User: A phenylalanine on a strand, just ahead of two glycines, stands out in this target, a CMP/dCMP-type deaminase domain-containing protein from unclassified Rickettsiales. The binder is a 66-residue minibinder.

Target sequence: MNLYQRLNDPMEFATEIAKKSFNEVDVPVACVIVNSKKELISYASNVVIKNNDATAHAEIEAIRKACKVVKNSKLHGMSLYVTLEPCIMCESAIYQARIKEVFFGAYNRNFRNIFKNIRHKYNYGQKKFQFFGGFKEEENSLLLKKYFKEVRKNNYS

Starting binder: MDERIKEYAKSLAKKYKESPEKAKKSLRRFLEDNEISPEEIEELKEGLREELPESEVAELFEMLKQ

Backbone model:
């Protein structure tokens, strides 16, 4: 996929990237960053295990790449699409990068059970930045469920 | 209309066509995740009307009262 290519459905593109990463060691999560014209700026997959880096979530990798592409630490006017609900670390990184909008696919059940009340108390701005969840939710949730089932099977075989 | 709300409305409408109950769950989560003004709710309804009949938009919001 070429830089600045216009994407009709950035979440579908992110979902396809996550599917392609399924057979890799890391959790199959992908992130896509587009500008205000929905042109591709960067994309990445989760590489925590591959890189031995606890912070190498798809969002962090995509933000780093996008900043290098536009030669700026701020990504004004851009939108971030990620196949799994961002954790608190990634929410903060997204905010630091000045990303306009966040769209996500699957809900992070563990995060929501533990940190949901904390999220609403964090003031990232006047009205908080907004999360738009549930895009291709079933597809992305199924992919993660299959991944963790395979991980458990391999660890017990 | 806010482009974010319009994009979400399209996603929500597609989910409603698959299952109204799944759309209700999605909308409830969206309202839990965000502080949405009455004006933004009307924008969401406008976006939904571009994708769904008025009766279905009304039904979806009525289901939330459950």
């Amino acid at each position: 996929m070429n830089l600045y290519q216009r994407l009709n459905d950035p979440m579908e593109f992110a979902t396809e990237i996550a599917k392609k990463s399924f057979n890799e060691v890391d959790v199959p999560v992908a992130c896509v960053i587009v500008n205000s014209k929905k042109e591709l700026i960067s994309y990445a997959s989760n590489v925590v295990i591959k890189n031995n880096d606890a912070t190498a979530h798809a969002e962090i990798e995509a933000i780093r790449k996008a900043c290098k592409v536009v030669k700026n630490s701020k990504l004004h006017g851009m939108s971030l699409y990620v196949t799994l609900e961002p954790c608190i670390m990634c929410e903060s990184a997204i905010y630091q990068a000045r990303i306009k909008e966040v769209f996500f696919g699957a809900y992070n059940r563990n995060f929501r059970n533990i940190f949901k009340n904390i999220r609403h108390k964090y003031n990232y701005g006047q009205k908080k930045f907004q999360f738009f969840g549930g895009f291709k939710e079933e597809e992305n949730s199924l992919l993660l469920k299959k991944y963790f089932k395979e991980v458990r099977k391999n660890n017990y075989s | 209309m806010d482009e974010r709300i319009k994009e979400y409305a399209k996603s929500l409408a597609k989910k409603y066509k698959e299952s109204p109950e799944k759309a209700k769950k999605s909308l409830r989560r969206f309202l839990e995740d965000n502080e949405i003004s009455p004006e933004e709710i009307e924008e969401l309804k406008e976006g939904l009307r571009e994708e769904l009949p008025e009766s279905e938009v009304a039904e979806l919001f009525e289901m939330l009262k459950q």

How are replacements in the binder judged?

Reply: Each trial is compared with the baseline, the best design so far. Structures and outcomes alike are computed, with nothing measured.

User: What does E40->M do, in the binder's third helix?

Reply: The starting design has no reliable placement, so E40 has no known partners. Methionine is predicted to impair binding. The pose stays uncertain, leaving the cause open.

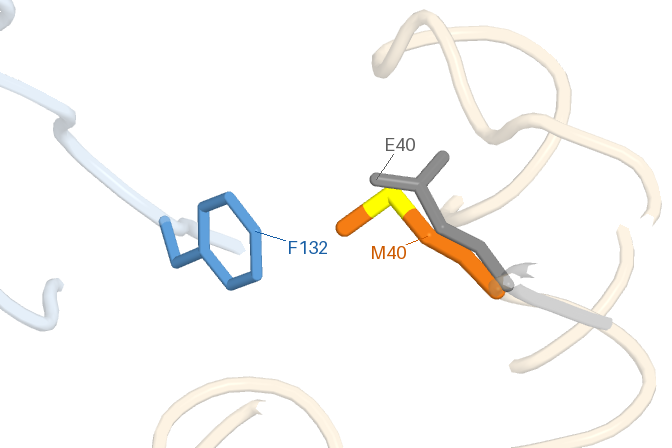
E40->M near target F132, with the old binder overlaid on the new pose, the old side chain gray, the new orange and target residues blue. Here and below, any dashes link polar atoms that lie close in one sampled model; only those that persist from model to model count as bonds in the text.

User: And K14->R, in the first helix?

Reply: K14's contacts are also unknown. Predicted binding is about the same, with the positive charge kept and the pose still unresolved.

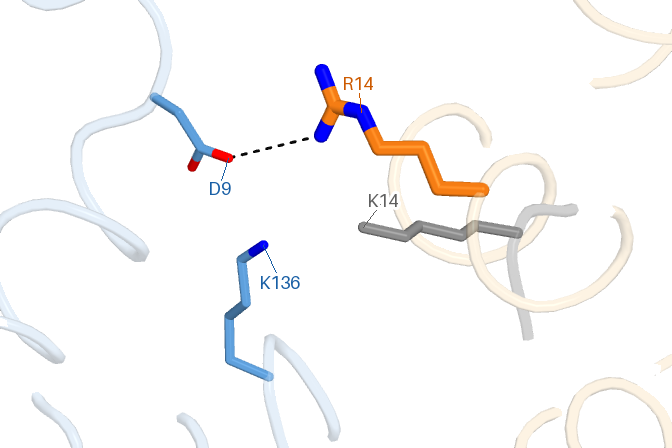
K14->R with target D9 and K136.

User: What about N34->H, in a loop?

Reply: N34 cannot yet be placed against the target. This variant is predicted to bind more weakly, with no dependable structure to show why.

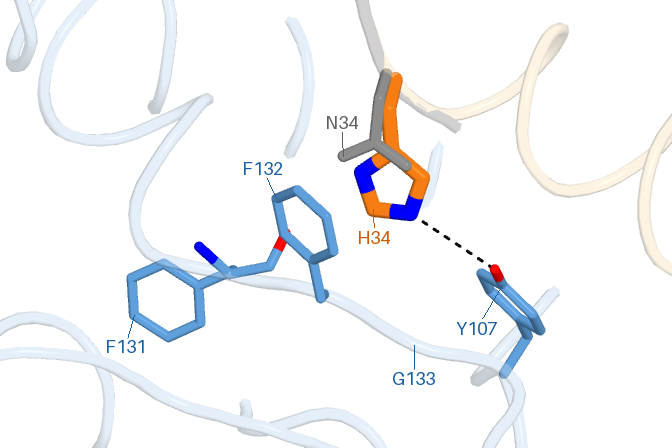
N34->H with target Y107, F131, F132 and G133, the old binder overlaid on the new pose.

User: And Y8->Q, in the first helix?

Reply: Y8 has no assignable contacts either. Glutamine is predicted to impair binding. Losing the aromatic ring may matter, but the pose remains uncertain.

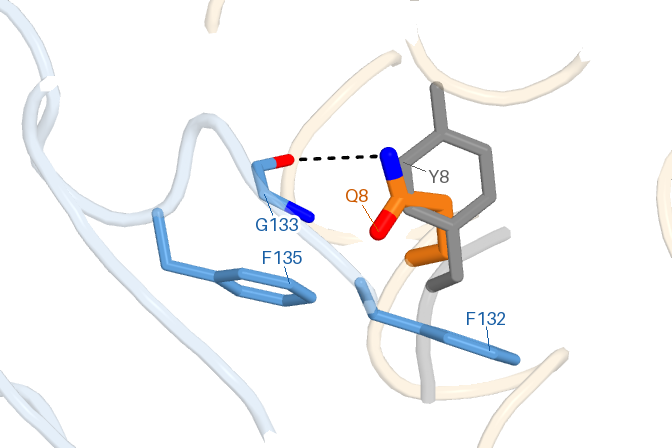
Y8->Q with target F132, G133 and F135.

User: What happens with S26->R, in the second helix?

Reply: S26 likewise has no established partner. The variant is predicted to bind more tightly and becomes the baseline. A credible pose emerges, with R26 lying against target Y107 and forming a salt bridge with target E137. Arginine's reach and charge probably help locate the helix.

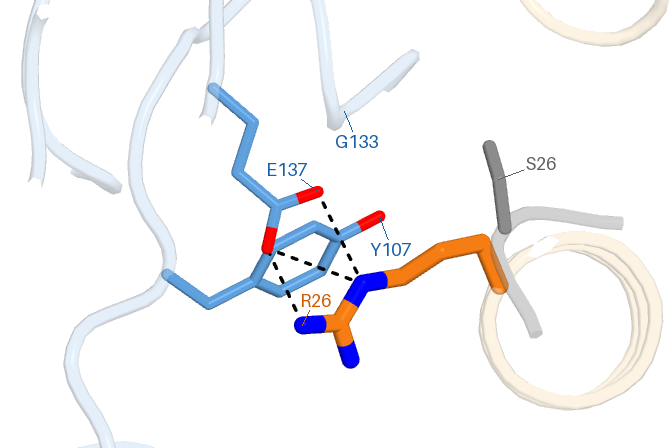
S26->R with target Y107, G133 and E137.

User: How does E40->D fare?

Reply: In this baseline, E40 rests against target K128 and pairs with its charge. Predicted binding hardly changes. D40 keeps the salt bridge without the packing, and binder D33 gains one with target R112. Either acid seems adequate.

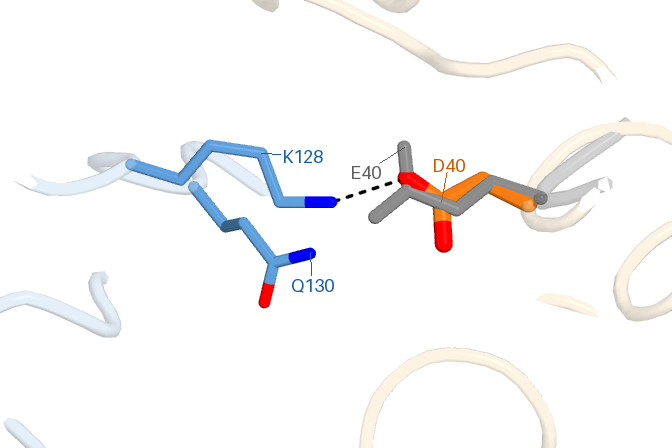
E40->D with target K128 and Q130.

User: And E7->G, in the first helix?

Reply: E7 forms a salt bridge with target K38, hydrogen-bonds to Y81 and packs against Y81, F103 and F135. Predicted binding stays level. Glycine only grazes F135, and several other contacts go, but binder S11 gains contacts with target G133 and G134, perhaps compensating.

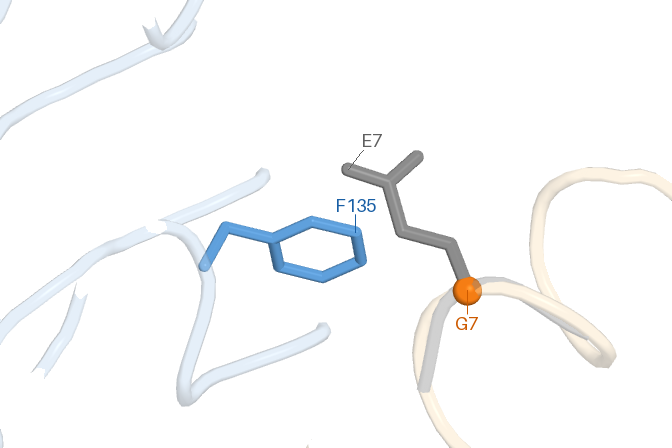
E7->G with target F135, the old binder overlaid on the new pose.

User: What about D33->W, in the second helix?

Reply: D33 lies against target R119 in a salt bridge, close to the like-charged E85. Tryptophan is predicted to impair binding. It touches target E85, F104, R119 and F131, but the pose shifts, and the binder's first helix loses contacts with target K38 and F135. Added bulk and lost charge probably outweigh the new packing.

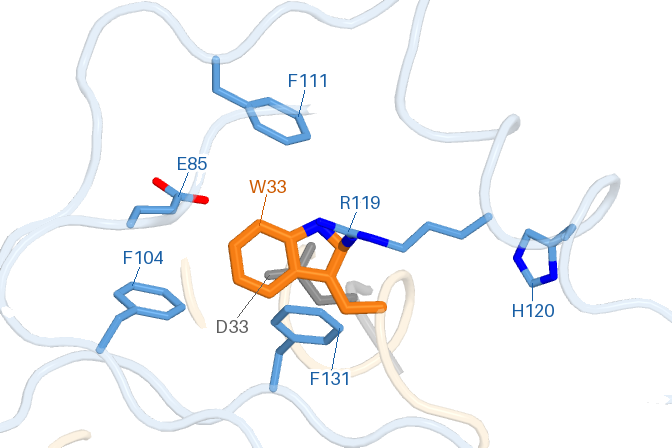
D33->W with target E85, F104, F111, R119, H120 and F131.

User: And R29->H, one turn earlier?

Reply: R29 pairs with target E85 and leans on Y107 and R112, near the positive charges of R112 and R119. Predicted binding is essentially unchanged. Histidine keeps the packing, and binder D33 gains a salt bridge with R112. Shedding repulsion may offset the lost pairing.

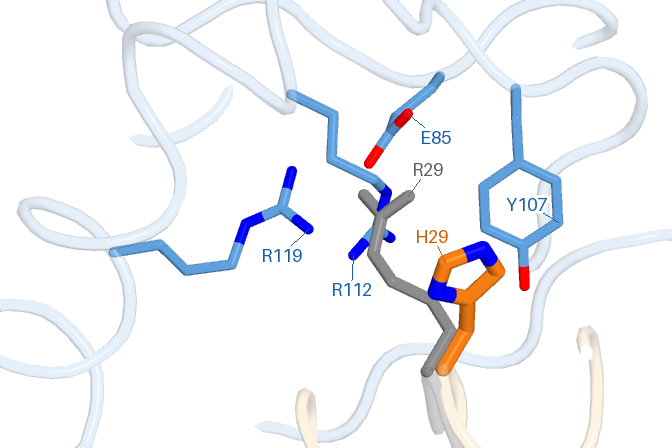
R29->H with target E85, Y107, R112 and R119.

User: What does N34->A do?

Reply: N34 now sits against target Q130 and hydrogen-bonds to the backbone of F131. The variant is predicted to bind far more weakly, and the pose becomes unreliable. Alanine's side chain cannot make that bond, which likely anchors the loop. Histidine's earlier setback also fits a need for asparagine's particular geometry.

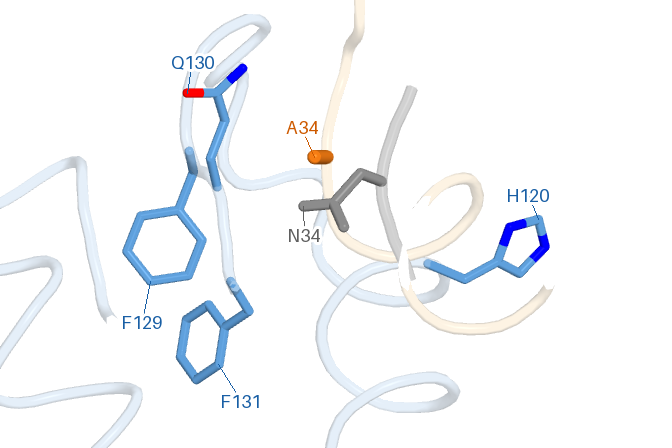
N34->A with target H120, F129, Q130 and F131.

User: And R4->A, in the first helix?

Reply: R4 packs against target E101, F103 and F132, with a salt bridge to E101 and a hydrogen bond to Q130. Alanine is predicted to improve binding greatly, giving a new baseline. A4 touches the same three residues without either polar bond, and binder E32 loses its pairing with target R112. The contacts alone don't explain the gain, though a small, helix-favoring residue may sit more easily against these rings.

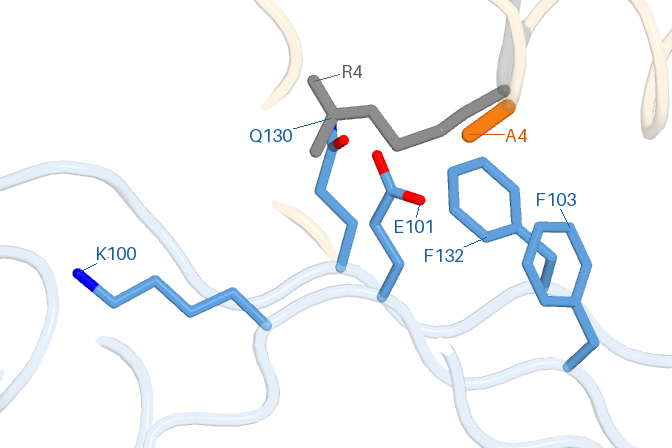
R4->A with target K100, E101, F103, Q130 and F132.

User: How about F30->W, in the second helix?

Reply: F30 rests on target F132. Predicted binding is much the same. Tryptophan keeps that contact, while binder E35 loses hydrogen bonds to target H120 and K128. The larger ring seems to add nothing.

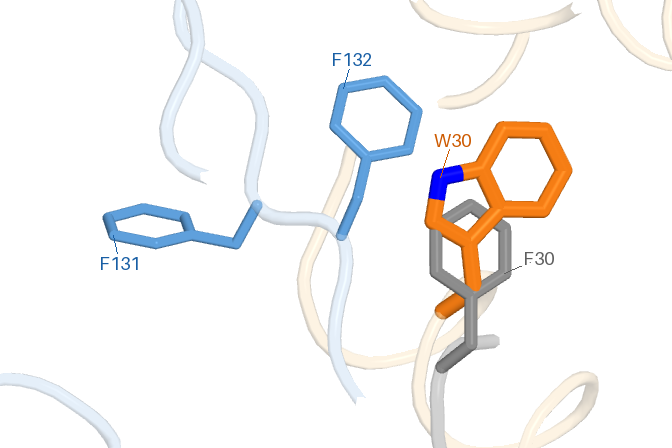
F30->W with target F131 and F132.

User: And E32->Q, in the same helix?

Reply: E32 now has no consistent target partner. Predicted binding holds steady. Glutamine finds none either, so this charge appears dispensable.

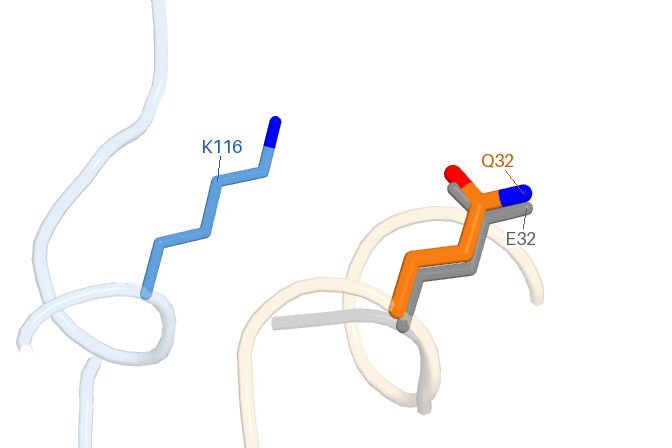
E32->Q with target K116.

User: What about E35->Q, in the loop?

Reply: E35 hydrogen-bonds to target H120 and, through its backbone, to K128. The prediction shows no real change in binding. Glutamine keeps the H120 bond and packs there, although the K128 bond and binder E40's salt bridge disappear. A neutral polar group seems sufficient.

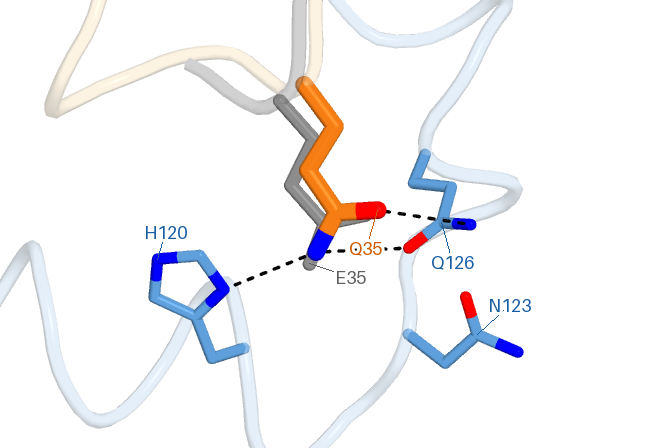
E35->Q with target H120, N123 and Q126.

User: And K22->E, in the second helix?

Reply: K22 forms a salt bridge with target E138. Reversing the charge is predicted to impair binding. E22 has no lasting contact, probably because the target's acid now repels it.

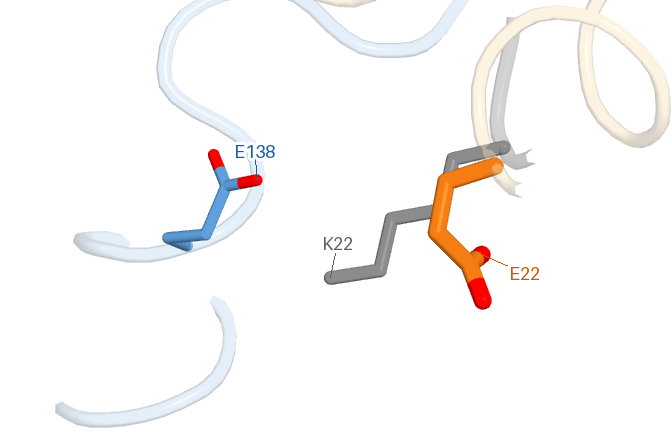
K22->E with target E138.

User: What does E7->I do?

Reply: E7 still bonds to target K38 and Y81 and packs against Y81, F103 and F135. Predicted binding is comparable. Isoleucine retains only the F103 and F135 contacts. Together with the glycine result, this suggests that E7's polar bonds contribute little overall.

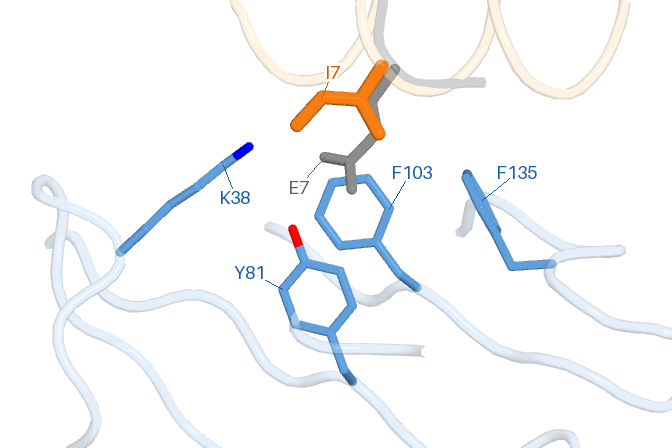
E7->I with target K38, Y81, F103 and F135.

User: And Y8->F?

Reply: Y8 lies against target F132 and F135. This variant is predicted to bind more tightly and becomes the baseline. F8 keeps both contacts. Binder R26 leaves target Y107 and E137 to touch G134 and hydrogen-bond to G133's backbone, and binder R29 pairs with E137, which binder K15 releases. Given glutamine's earlier result, this nonpolar patch seems to prefer a ring, ideally without a hydroxyl, though the rearrangement may contribute too.

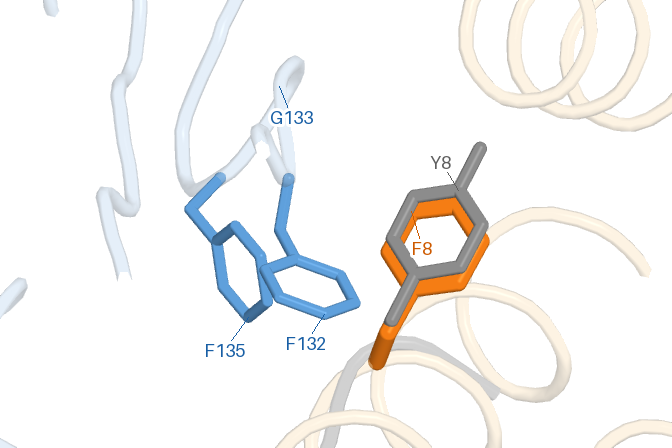
Y8->F with target F132, G133 and F135.

User: Which design is best overall?

Reply: The one carrying S26->R + R4->A + Y8->F. It has a confidently modelled interface and is predicted to bind far more tightly than the start.

Final binder: MDEAIKEFAKSLAKKYKESPEKAKKRLRRFLEDNEISPEEIEELKEGLREELPESEVAELFEMLKQ

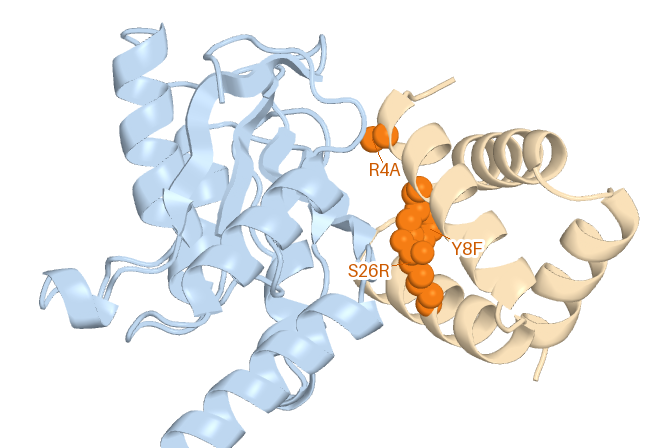
The final complex, with the target pale blue, the binder pale orange and side chains that differ from the start as orange spheres.

User: What does this target want from a binder?

Reply: The predictions favor nonpolar cover for target F132 and its neighbors F103 and F135. Binder A4, I5, F8 and F30 all meet F132, with a small side chain preferred at 4, phenylalanine at 8 and either tested ring at 30.

They also favor hydrogen bonds to the target's backbone on either side of F132, from binder N34 to F131 and from binder R26 to G133. Around this center, charges complement each other: binder K22 faces target E138, binder D33 faces R112 and R119, and an acid at binder position 40 faces K128. Binder positions 7, 14, 29, 32 and 35 tolerate the replacements tried.

The predictions argue against arginine at binder position 4, an acid at 22, tryptophan at 33 and, above all, giving up N34. Glutamine at 8 and methionine at 40 also look unfavorable, although both are judged without a reliable pose.